# An antibody Fv against a DUF6457 domain-containing protein

The surface covered by this antibody was largely helical, with acidic and basic side chains set among small and nonpolar ones. It belonged to a DUF6457 domain-containing protein from Actinomycetota. All structures and binding effects described here were inferred by computation, and none was observed experimentally.

Target sequence: MDNWIDELARSLGEVPLTSAEMSRLLDAAGDVAHRVERKMTPLSTFVIGCAVGRTLAGGVERTEALNDALGRLEALLPPATPDNT

Starting Fv sequences: VH: DVQLQESGPSLVKPSQTLSLTCSVTGDSITNDLWSWIRKFPGNRLEYMGYVFSEENEYYNPSLKSRISITRDTSKNQYYLDLNSVTTEDTATYYCANYSGSYWGQGTLVTVSA VL: DIVLTQSPATLSVTPGNSVSLSCRASQSVRFFLHWYQQKSHESPRLLIKYTDIRASGIPSRFSGSGSGTDFTLSINSVETEDFGMYFCQQEYGGSITFGGGTKLEIK

Modelled complex:
């Protein structure tokens, strides 16, 4: 639910995710789950979060930093296979 | 201040190997993925491939049997080798980082007998 | 291979007017769609990354929109320095391809 994740963000001192950020993270999680392995999904999102946090310290906006990190993830993901449909 | 500069021959004969060097200054090549792109006569662009490490590479399938992209971290350079060239490989060759934020000036390579 | 089809091939415009350039993908590239400008005798210049994020130093008259298979580059109040070639590029699903380009020229 959007309220639950927004509450989590606020309790951690973070700005809630925008709709675009949430959608792109959910798509990336699905890609990792299907093209790699489901249990790698939370690990991947944590690693991405660390990279985004480092980039923010350099003055880049969060959505831009996230998109850049997701582009790097896409370069490393194996191609989808027919048996993953 | 990242800068990229292509170098290599401007004329190559058919059936030879085209070899180009990209020299990178202002950042270590270990920090990014590094690409080769070419522009044909008639303003068509082709993404040739990139290298991140010896085990993380991408090559355009149309070139995969002929192309190699490698790097030398001690010289901060990366390279394009394109085997068995024909006149259809005549193009301006660019080096660029993966995100497309930094580009070399381009070098025209003509394949002609 | 994901084919990017750009239209129109050539677009004539009077400076000061606004234009939209189309890029259509043969299958979804989600948001992994980028726009480049290339003027004569220059290297390509990244304009828009990831559908709608302007690259550093790009004027606000350039904007991107779309998703999946249909993408648009918009240029509000075209200036004389904007004439040249425009390319879309995608990087989704283990494929990296460019569109065929749109030439923006003075009317």
């Amino acid at each position: 639910m959007d309220n639950w994740i927004d509450e989590l963000a606020r309790s951690l001192g973070e700005v809630p995710l925008t709709s675009a950020e949430m959608s792109r993270l959910l798509d990336a999680a699905g890609d990792v789950a299907h093209r790699v392995e489901r249990k790698m999904t939370p690990l991947s999102t944590f690693v991405i979060g660390c990279a985004v946090g480092r980039t923010l310290a350099g003055g880049v906006e969060r959505t831009e930093a996230l998109n850049d990190a997701l582009g790097r993830l896409e370069a490393l993901l194996p191609p989808a296979t027919p048996d993953n449909t | 201040d990242v800068q990229l500069q292509e170098s290599g021959p401007s004329l190559v004969k058919p059936s030879q190997t085209l070899s180009l060097t990209c020299s990178v200054t202002g950042d270590s090549i270990t920090n990014d993925l590094w690409s080769w792109i070419r522009k044909f006569p008639g303003n068509r662009l082709e993404y040739m491939g990139y290298v991140f490490s010896e085990e993380n590479e991408y090559y355009n399938p149309s070139l995969k049997s002929r192309i190699s992209i490698t790097r030398d971290t001690s010289k901060n350079q990366y390279y394009l080798d394109l085997n068995s060239v024909t006149t259809e490989d005549t193009a301006t060759y660019y080096c660029a980082n993966y995100s497309g934020s930094y580009w070399g000036q381009g070098t025209l390579v003509t394949v002609s007998a | 291979d994901i084919v990017l089809t750009q239209s129109p091939a050539t677009l004539s415009v009077t400076p000061g007017n606004s234009v939209s350039l189309s890029c259509r993908a043969s299958q979804s590239v989600r948001f992994f769609l980028h726009w480049y400008q290339q003027k004569s005798h220059e290297s390509p210049r990244l304009l828009i990354k990831y559908t709608d994020i302007r690259a550093s130093g790009i004027p606000s008259r350039f904007s991107g929109s779309g998703s999946g298979t249909d993408f648009t580059l918009s240029i509000n109040s075209v200036e004389t320095e904007d004439f040249g070639m425009y390319f879309c590029q995608q990087e989704y699903g283990g494929s990296i391809t460019f569109g065929g380009g749109t030439k923006l020229e003075i009317k």

Residues are numbered sequentially along each chain, not by an antibody numbering scheme. Each round changed the running best, initially the starting Fv, and was compared with it.

## Heavy-chain contacts near target R72 and A75

Round 1 made the heavy-chain substitution L33W in CDR-H1, where the leucine lay against target R72. Predicted binding was far weaker, and the starting design remained the running best. The variant could not be placed confidently on the target, so its contacts were unknown. An indole ring may simply have been too bulky for the space that leucine filled.

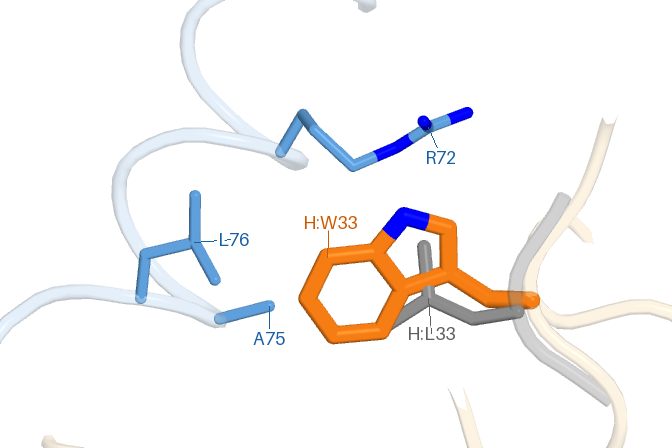
Heavy-chain L33W laid onto the earlier pose near target R72, A75 and L76, with the old side chain gray, the new one orange and target residues blue. Here and below, any dashes link polar atoms that lie close in one sampled model; the text follows the consensus of the predictions, so the two can differ.

Round 2 introduced heavy-chain Y50W in CDR-H2, replacing a tyrosine that hydrogen-bonded to the backbone of target A75. This variant ranked higher and became the running best. The tryptophan gave up the hydrogen bond and rested against target A75 and L76. Covering these nonpolar side chains with a broad ring was probably worth more than the polar contact.

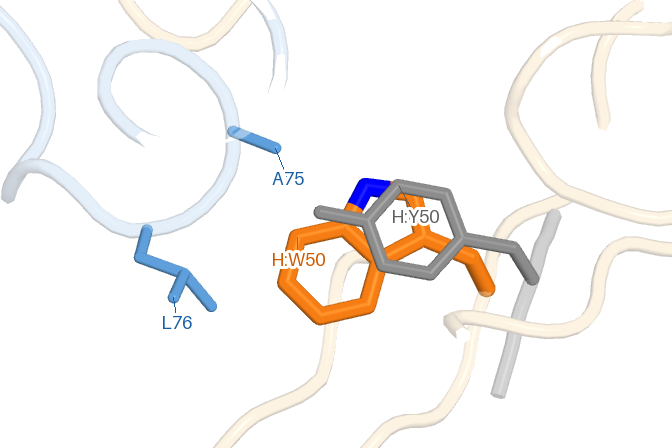
Heavy-chain Y50W beside target A75 and L76.

## The light-chain CDR-L3 and CDR-L1 loops

Round 3 combined light-chain E91N and Y92F in CDR-L3. The glutamate had only grazed target G71 and E74, while the tyrosine leaned on E74. The pair was expected to enhance affinity and was carried forward. Light-chain N91 still brushed E74, and F92 kept the ring contact. Removing a negative charge near a target glutamate may have eased repulsion, although neither substitution was tested alone.

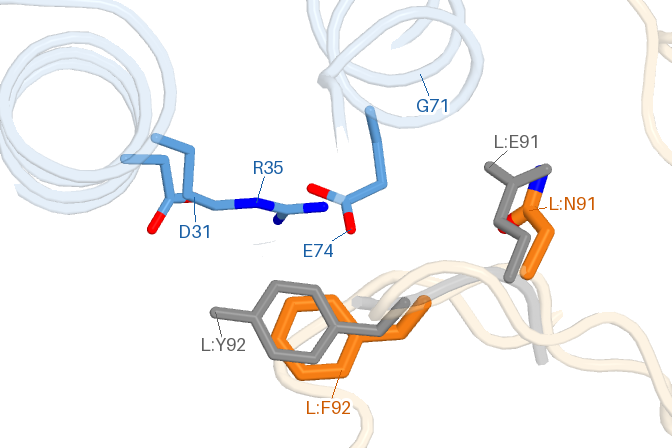
Light-chain E91N and Y92F with target D31, R35, G71 and E74.

In round 4, light-chain F31P and F92L replaced the CDR-L1 ring lying across target R24, N67 and L70 and the CDR-L3 ring against E74. The design ranked far lower and was set aside. No reliable binding geometry emerged. Both substitutions removed aromatic surface, and proline could also have distorted its loop, but their effects could not be separated.

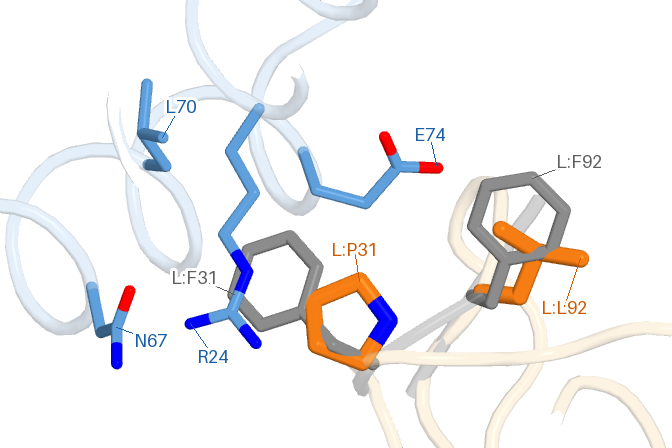
Light-chain F31P and F92L laid onto the earlier pose near target R24, N67, L70 and E74.

Round 5 paired light-chain F31E, at the same contact with target R24, N67 and L70, with light-chain G94A, where glycine only skimmed E74. Predicted binding fell sharply, leaving the running best unchanged. The model again gave no trustworthy placement. Glutamate might pair with R24 in principle, but it would be a poor cover for L70; the alanine's share of the loss was unknown.

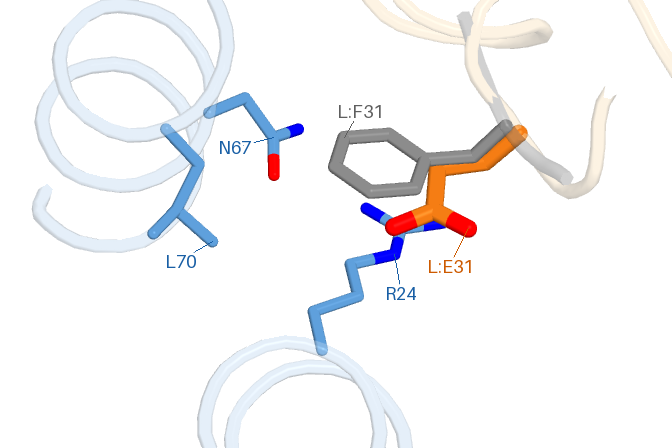
Light-chain F31E laid onto the earlier pose near target R24, N67 and L70.

Round 6 brought together heavy-chain E57K and light-chain N91Q and I96V. Of the old residues, only N91 reached the target, brushing E74. The ranking was essentially unchanged, and the substitutions were not kept. Light-chain Q91 made the same faint contact, while heavy-chain K57 and light-chain V96 had no lasting partner. Even a charge reversal seemed to matter little away from the contact surface.

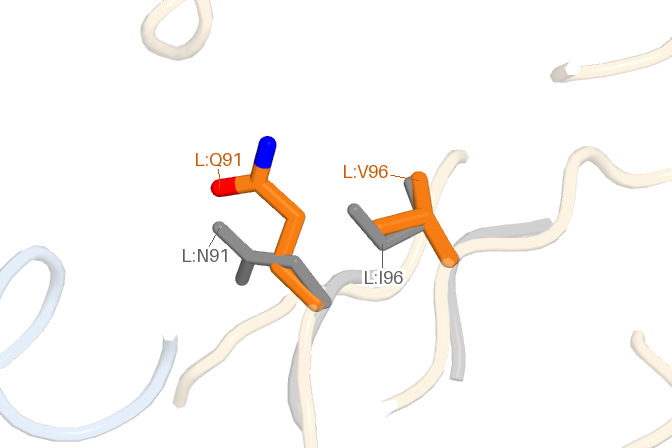
Light-chain N91Q and I96V, with no target residue close enough to be drawn.

Round 7 tested heavy-chain Y98I, at a CDR-H3 tyrosine resting on target A75, with light-chain F31Q, at the ring spanning R24, N67 and L70. Together they were expected to reduce affinity and were dropped. The isoleucine only grazed R72 and A75, and the glutamine retained just R24. Light-chain R30 gained salt bridges with target D27 and E74, and light-chain I53 reached N67, but these gains apparently did not repay the lost aromatic packing.

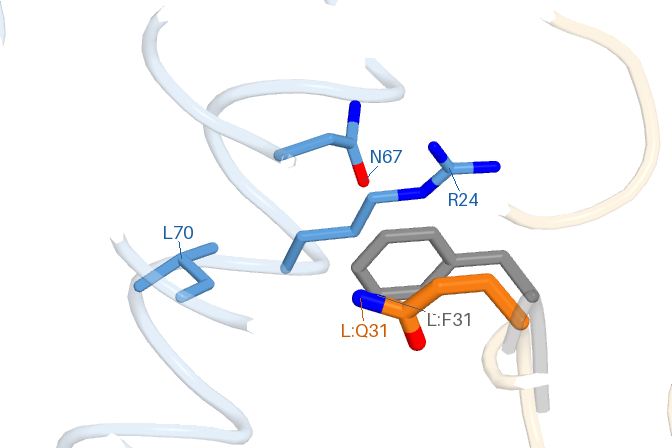
Light-chain F31Q with target R24, N67 and L70.

Round 8 changed only light-chain F31, the neighbour of target R24, N67 and L70, through F31K. The variant ranked far below the running best. Lysine still touched R24, bringing like charges together, but no longer reached N67 or L70, and light-chain F32 lost target G71. Repulsion probably added to the loss of packing, which fitted a general preference here for an uncharged ring.

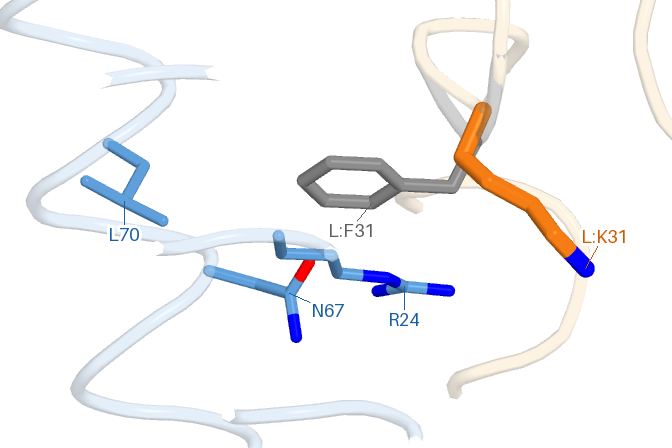
Light-chain F31K with target R24, N67 and L70.

Round 9 altered CDR-L3 with light-chain N91A, G93N and G94N. N91 and G94 had been in marginal contact with target E74, to which the G93 backbone was hydrogen-bonded. Predicted binding was stronger, and this design became the running best. Light-chain A91 stayed marginal and N93 preserved the backbone bond, while N94 formed new hydrogen bonds to target R35 and the backbone of L77. An amide can both donate and accept hydrogen bonds, making N94 a plausible contributor, though the gain could be assigned only to the set.

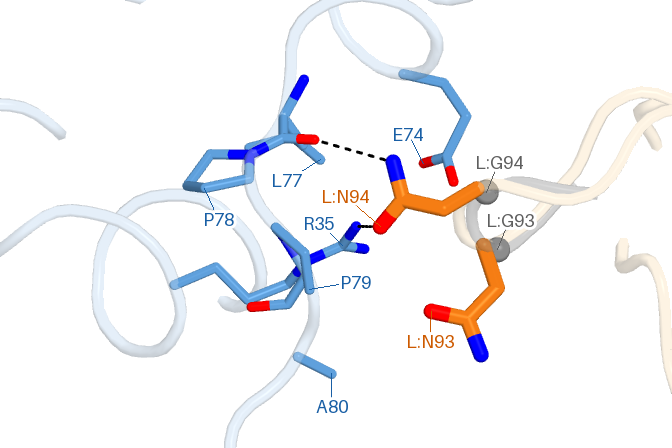
Light-chain G93N and G94N near target R35, E74 and the loop from L77 to A80.

## The target helix between E64 and L76

Round 10 placed heavy-chain N56R in CDR-H2, where asparagine made a glancing contact with target L76. The variant ranked about level with the running best and was not adopted. Arginine lay along L76 and hydrogen-bonded to its backbone, but heavy-chain W50 lost its own contact with that leucine. The gain and the loss may have cancelled.

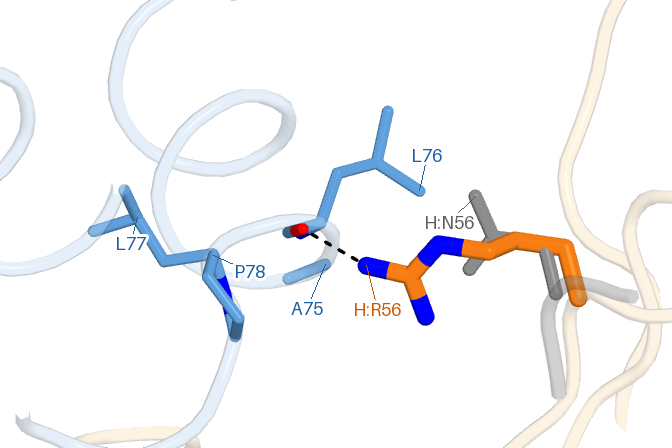
Heavy-chain N56R near target A75, L76, L77 and P78.

Round 11 made light-chain K49Y at a framework lysine that lay against target E64 and formed salt bridges with E64 and D68. This was expected to reduce affinity greatly, and the lysine stayed. Tyrosine offered only a hydrogen bond to E64. A neutral hydroxyl was probably a poor replacement for a positive charge beside these carboxylates.

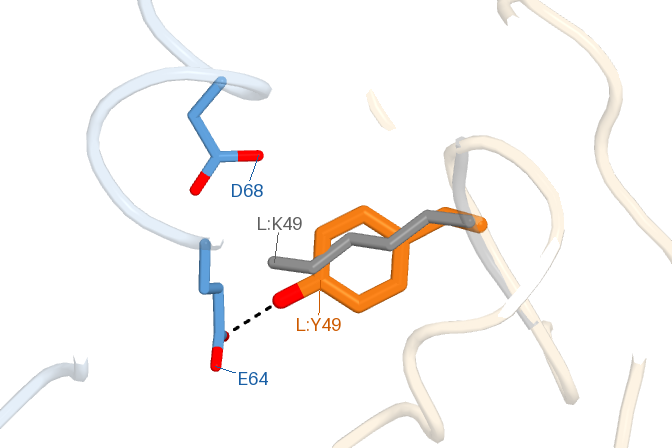
Light-chain K49Y with target E64 and D68.

Round 12 joined light-chain R30N and Y50L. The arginine had rested on target D27 and formed a salt bridge with D31, while the CDR-L2 tyrosine covered N67, D68 and G71. The combination ranked far lower and was discarded. Its position on the target was too uncertain to yield contacts. Loss of the charge, the ring or both could have been responsible.

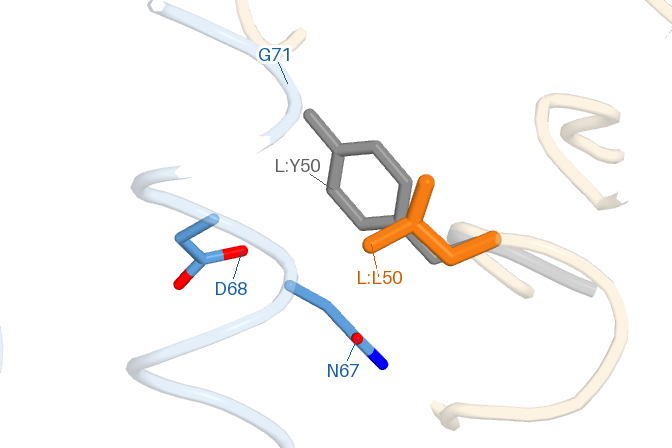
Light-chain Y50L laid onto the earlier pose near target N67, D68 and G71.

In round 13, light-chain Y50H alone replaced the tyrosine over target N67, D68 and G71. Predicted binding was much weaker than for the running best. The antibody shifted on the target, leaving histidine in faint contact with target D31 and R35. Its smaller, more polar ring may have been ill suited to the flat patch that G71 left exposed on the helix.

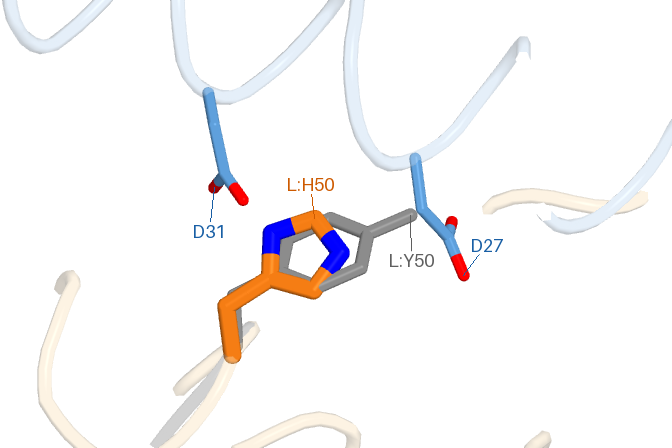
Light-chain Y50H near target D27 and D31, with the old binder laid onto the new pose.

Round 14 tried light-chain Y50F at that same contact with target N67, D68 and G71. Expected affinity stayed about the same, and tyrosine was retained. Phenylalanine covered the same residues. Read alongside the histidine result, this suggested that the six-membered ring mattered and the hydroxyl added little.

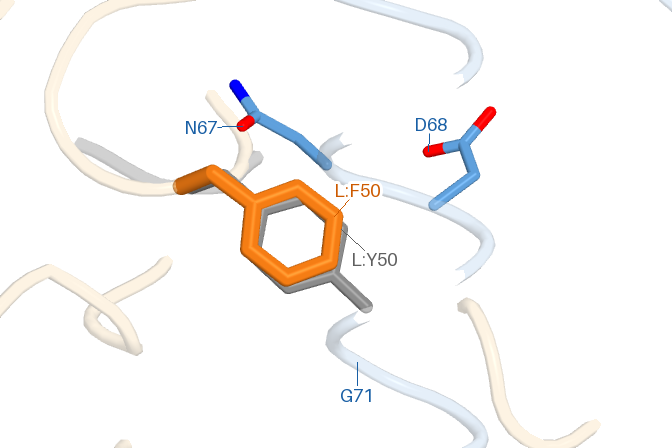
Light-chain Y50F with target N67, D68 and G71.

Round 15 combined heavy-chain L33N with light-chain F31H and Y50L. The leucine had contacted target R72; the phenylalanine, R24, N67 and L70; and the tyrosine, N67, D68 and G71. The design ranked far lower and went no further. No dependable model of the complex was obtained. Each substitution reduced nonpolar surface at an established contact, so none could be singled out.

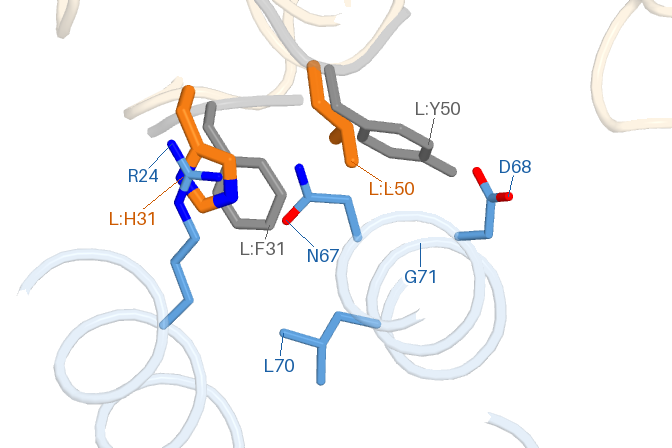
Light-chain F31H and Y50L laid onto the earlier pose near target R24, N67, D68, L70 and G71.

## Light-chain side chains around target G71

Round 16 introduced light-chain F32R in CDR-L1, where phenylalanine sat against target G71 and E74. A large drop in affinity was predicted, and the running best stood. Arginine touched E74 but not G71. Light-chain F31 lost target N67 and L70, and light-chain F92 lost E74. New contacts arose in CDR-L2, where D52 formed a salt bridge with target R24, Y50 hydrogen-bonded to the N67 backbone and I53 met N67. The phenylalanine had probably helped seat the neighbouring rings as well as making its own contacts.

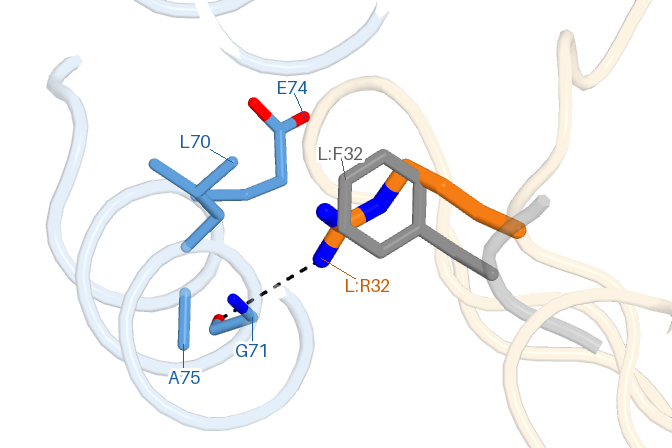
Light-chain F32R with target L70, G71, E74 and A75.

Round 17 replaced the same ring over target G71 and E74 through light-chain F32K. This variant also ranked far lower and was not kept. Lysine lay against E74 and formed salt bridges with target D31 and E74, while light-chain D52 and the light-chain Y50 backbone gained polar contacts with R24. However, the G71 contact disappeared, light-chain F31 again lost N67 and L70, and light-chain Y50 lost D68. As with arginine, new charge pairs apparently could not compensate for disrupted packing.

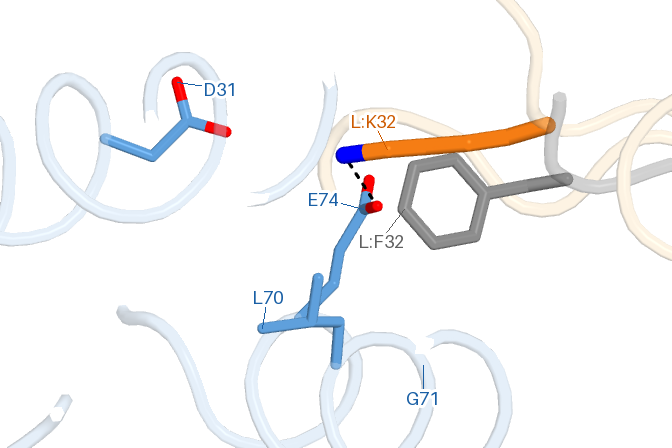
Light-chain F32K with target D31, L70, G71 and E74.

Round 18 made heavy-chain N56G together with light-chain Y50S and I53V. The asparagine had brushed target L76, the tyrosine had covered N67, D68 and G71, and the isoleucine had touched E64. Predicted binding was weaker, so the set was dropped. Glycine made no persistent contact, serine kept only N67, and valine still met E64. Losing the ring was a plausible cause, although the contacts did not explain why this set fared less badly than light-chain Y50H.

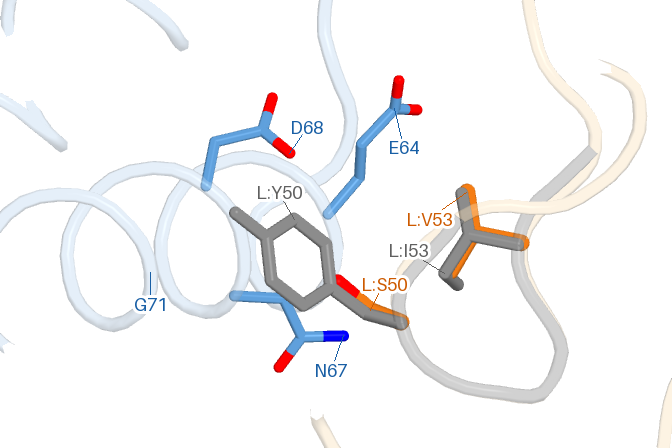
Light-chain Y50S and I53V with target E64, N67, D68 and G71.

## The whole interface

The best design overall came from round 9. It carried heavy-chain Y50W and light-chain E91A, Y92F, G93N and G94N relative to the start. It ranked far higher than the starting Fv, and its interface was predicted with confidence.

Final Fv sequences: VH: DVQLQESGPSLVKPSQTLSLTCSVTGDSITNDLWSWIRKFPGNRLEYMGWVFSEENEYYNPSLKSRISITRDTSKNQYYLDLNSVTTEDTATYYCANYSGSYWGQGTLVTVSA VL: DIVLTQSPATLSVTPGNSVSLSCRASQSVRFFLHWYQQKSHESPRLLIKYTDIRASGIPSRFSGSGSGTDFTLSINSVETEDFGMYFCQQAFNNSITFGGGTKLEIK

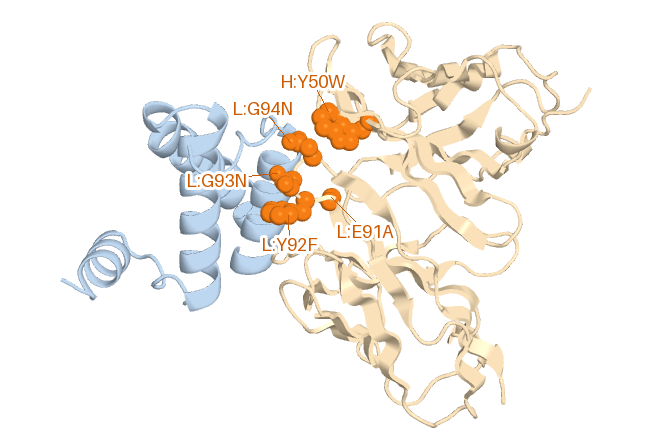
The final complex, with the target pale blue, the binder pale orange and side chains that differ from the start shown as orange spheres.

The predictions favored aromatic cover along the target helix: light-chain F31 over R24, N67 and L70, light-chain F32 over G71 and E74, and tyrosine or phenylalanine at light-chain position 50 over N67, D68 and G71. Tryptophan was preferred to tyrosine at heavy-chain position 50, facing A75 and L76. Heavy-chain Y98 also rested on A75, though it was never changed alone.

Around these rings, the favored design matched the target's charges. Light-chain K49 paired with target E64 and D68, and light-chain R30 with target D31. Heavy-chain D32, which was never varied, paired with R72, beside the compact heavy-chain L33. In CDR-L3, the higher-ranking combinations had a neutral residue at 91, a ring at 92 against target E74, a backbone hydrogen bond from 93 to E74, and asparagine at 94 reaching R35 and L77.

The predictions argued against tryptophan at heavy-chain position 33, positive charge at light-chain positions 31 and 32, histidine at light-chain position 50, and trading light-chain K49 for a neutral ring. They favored adding polar contacts where the existing packing could stay intact, since salt bridges gained at its expense accompanied weaker predicted binding.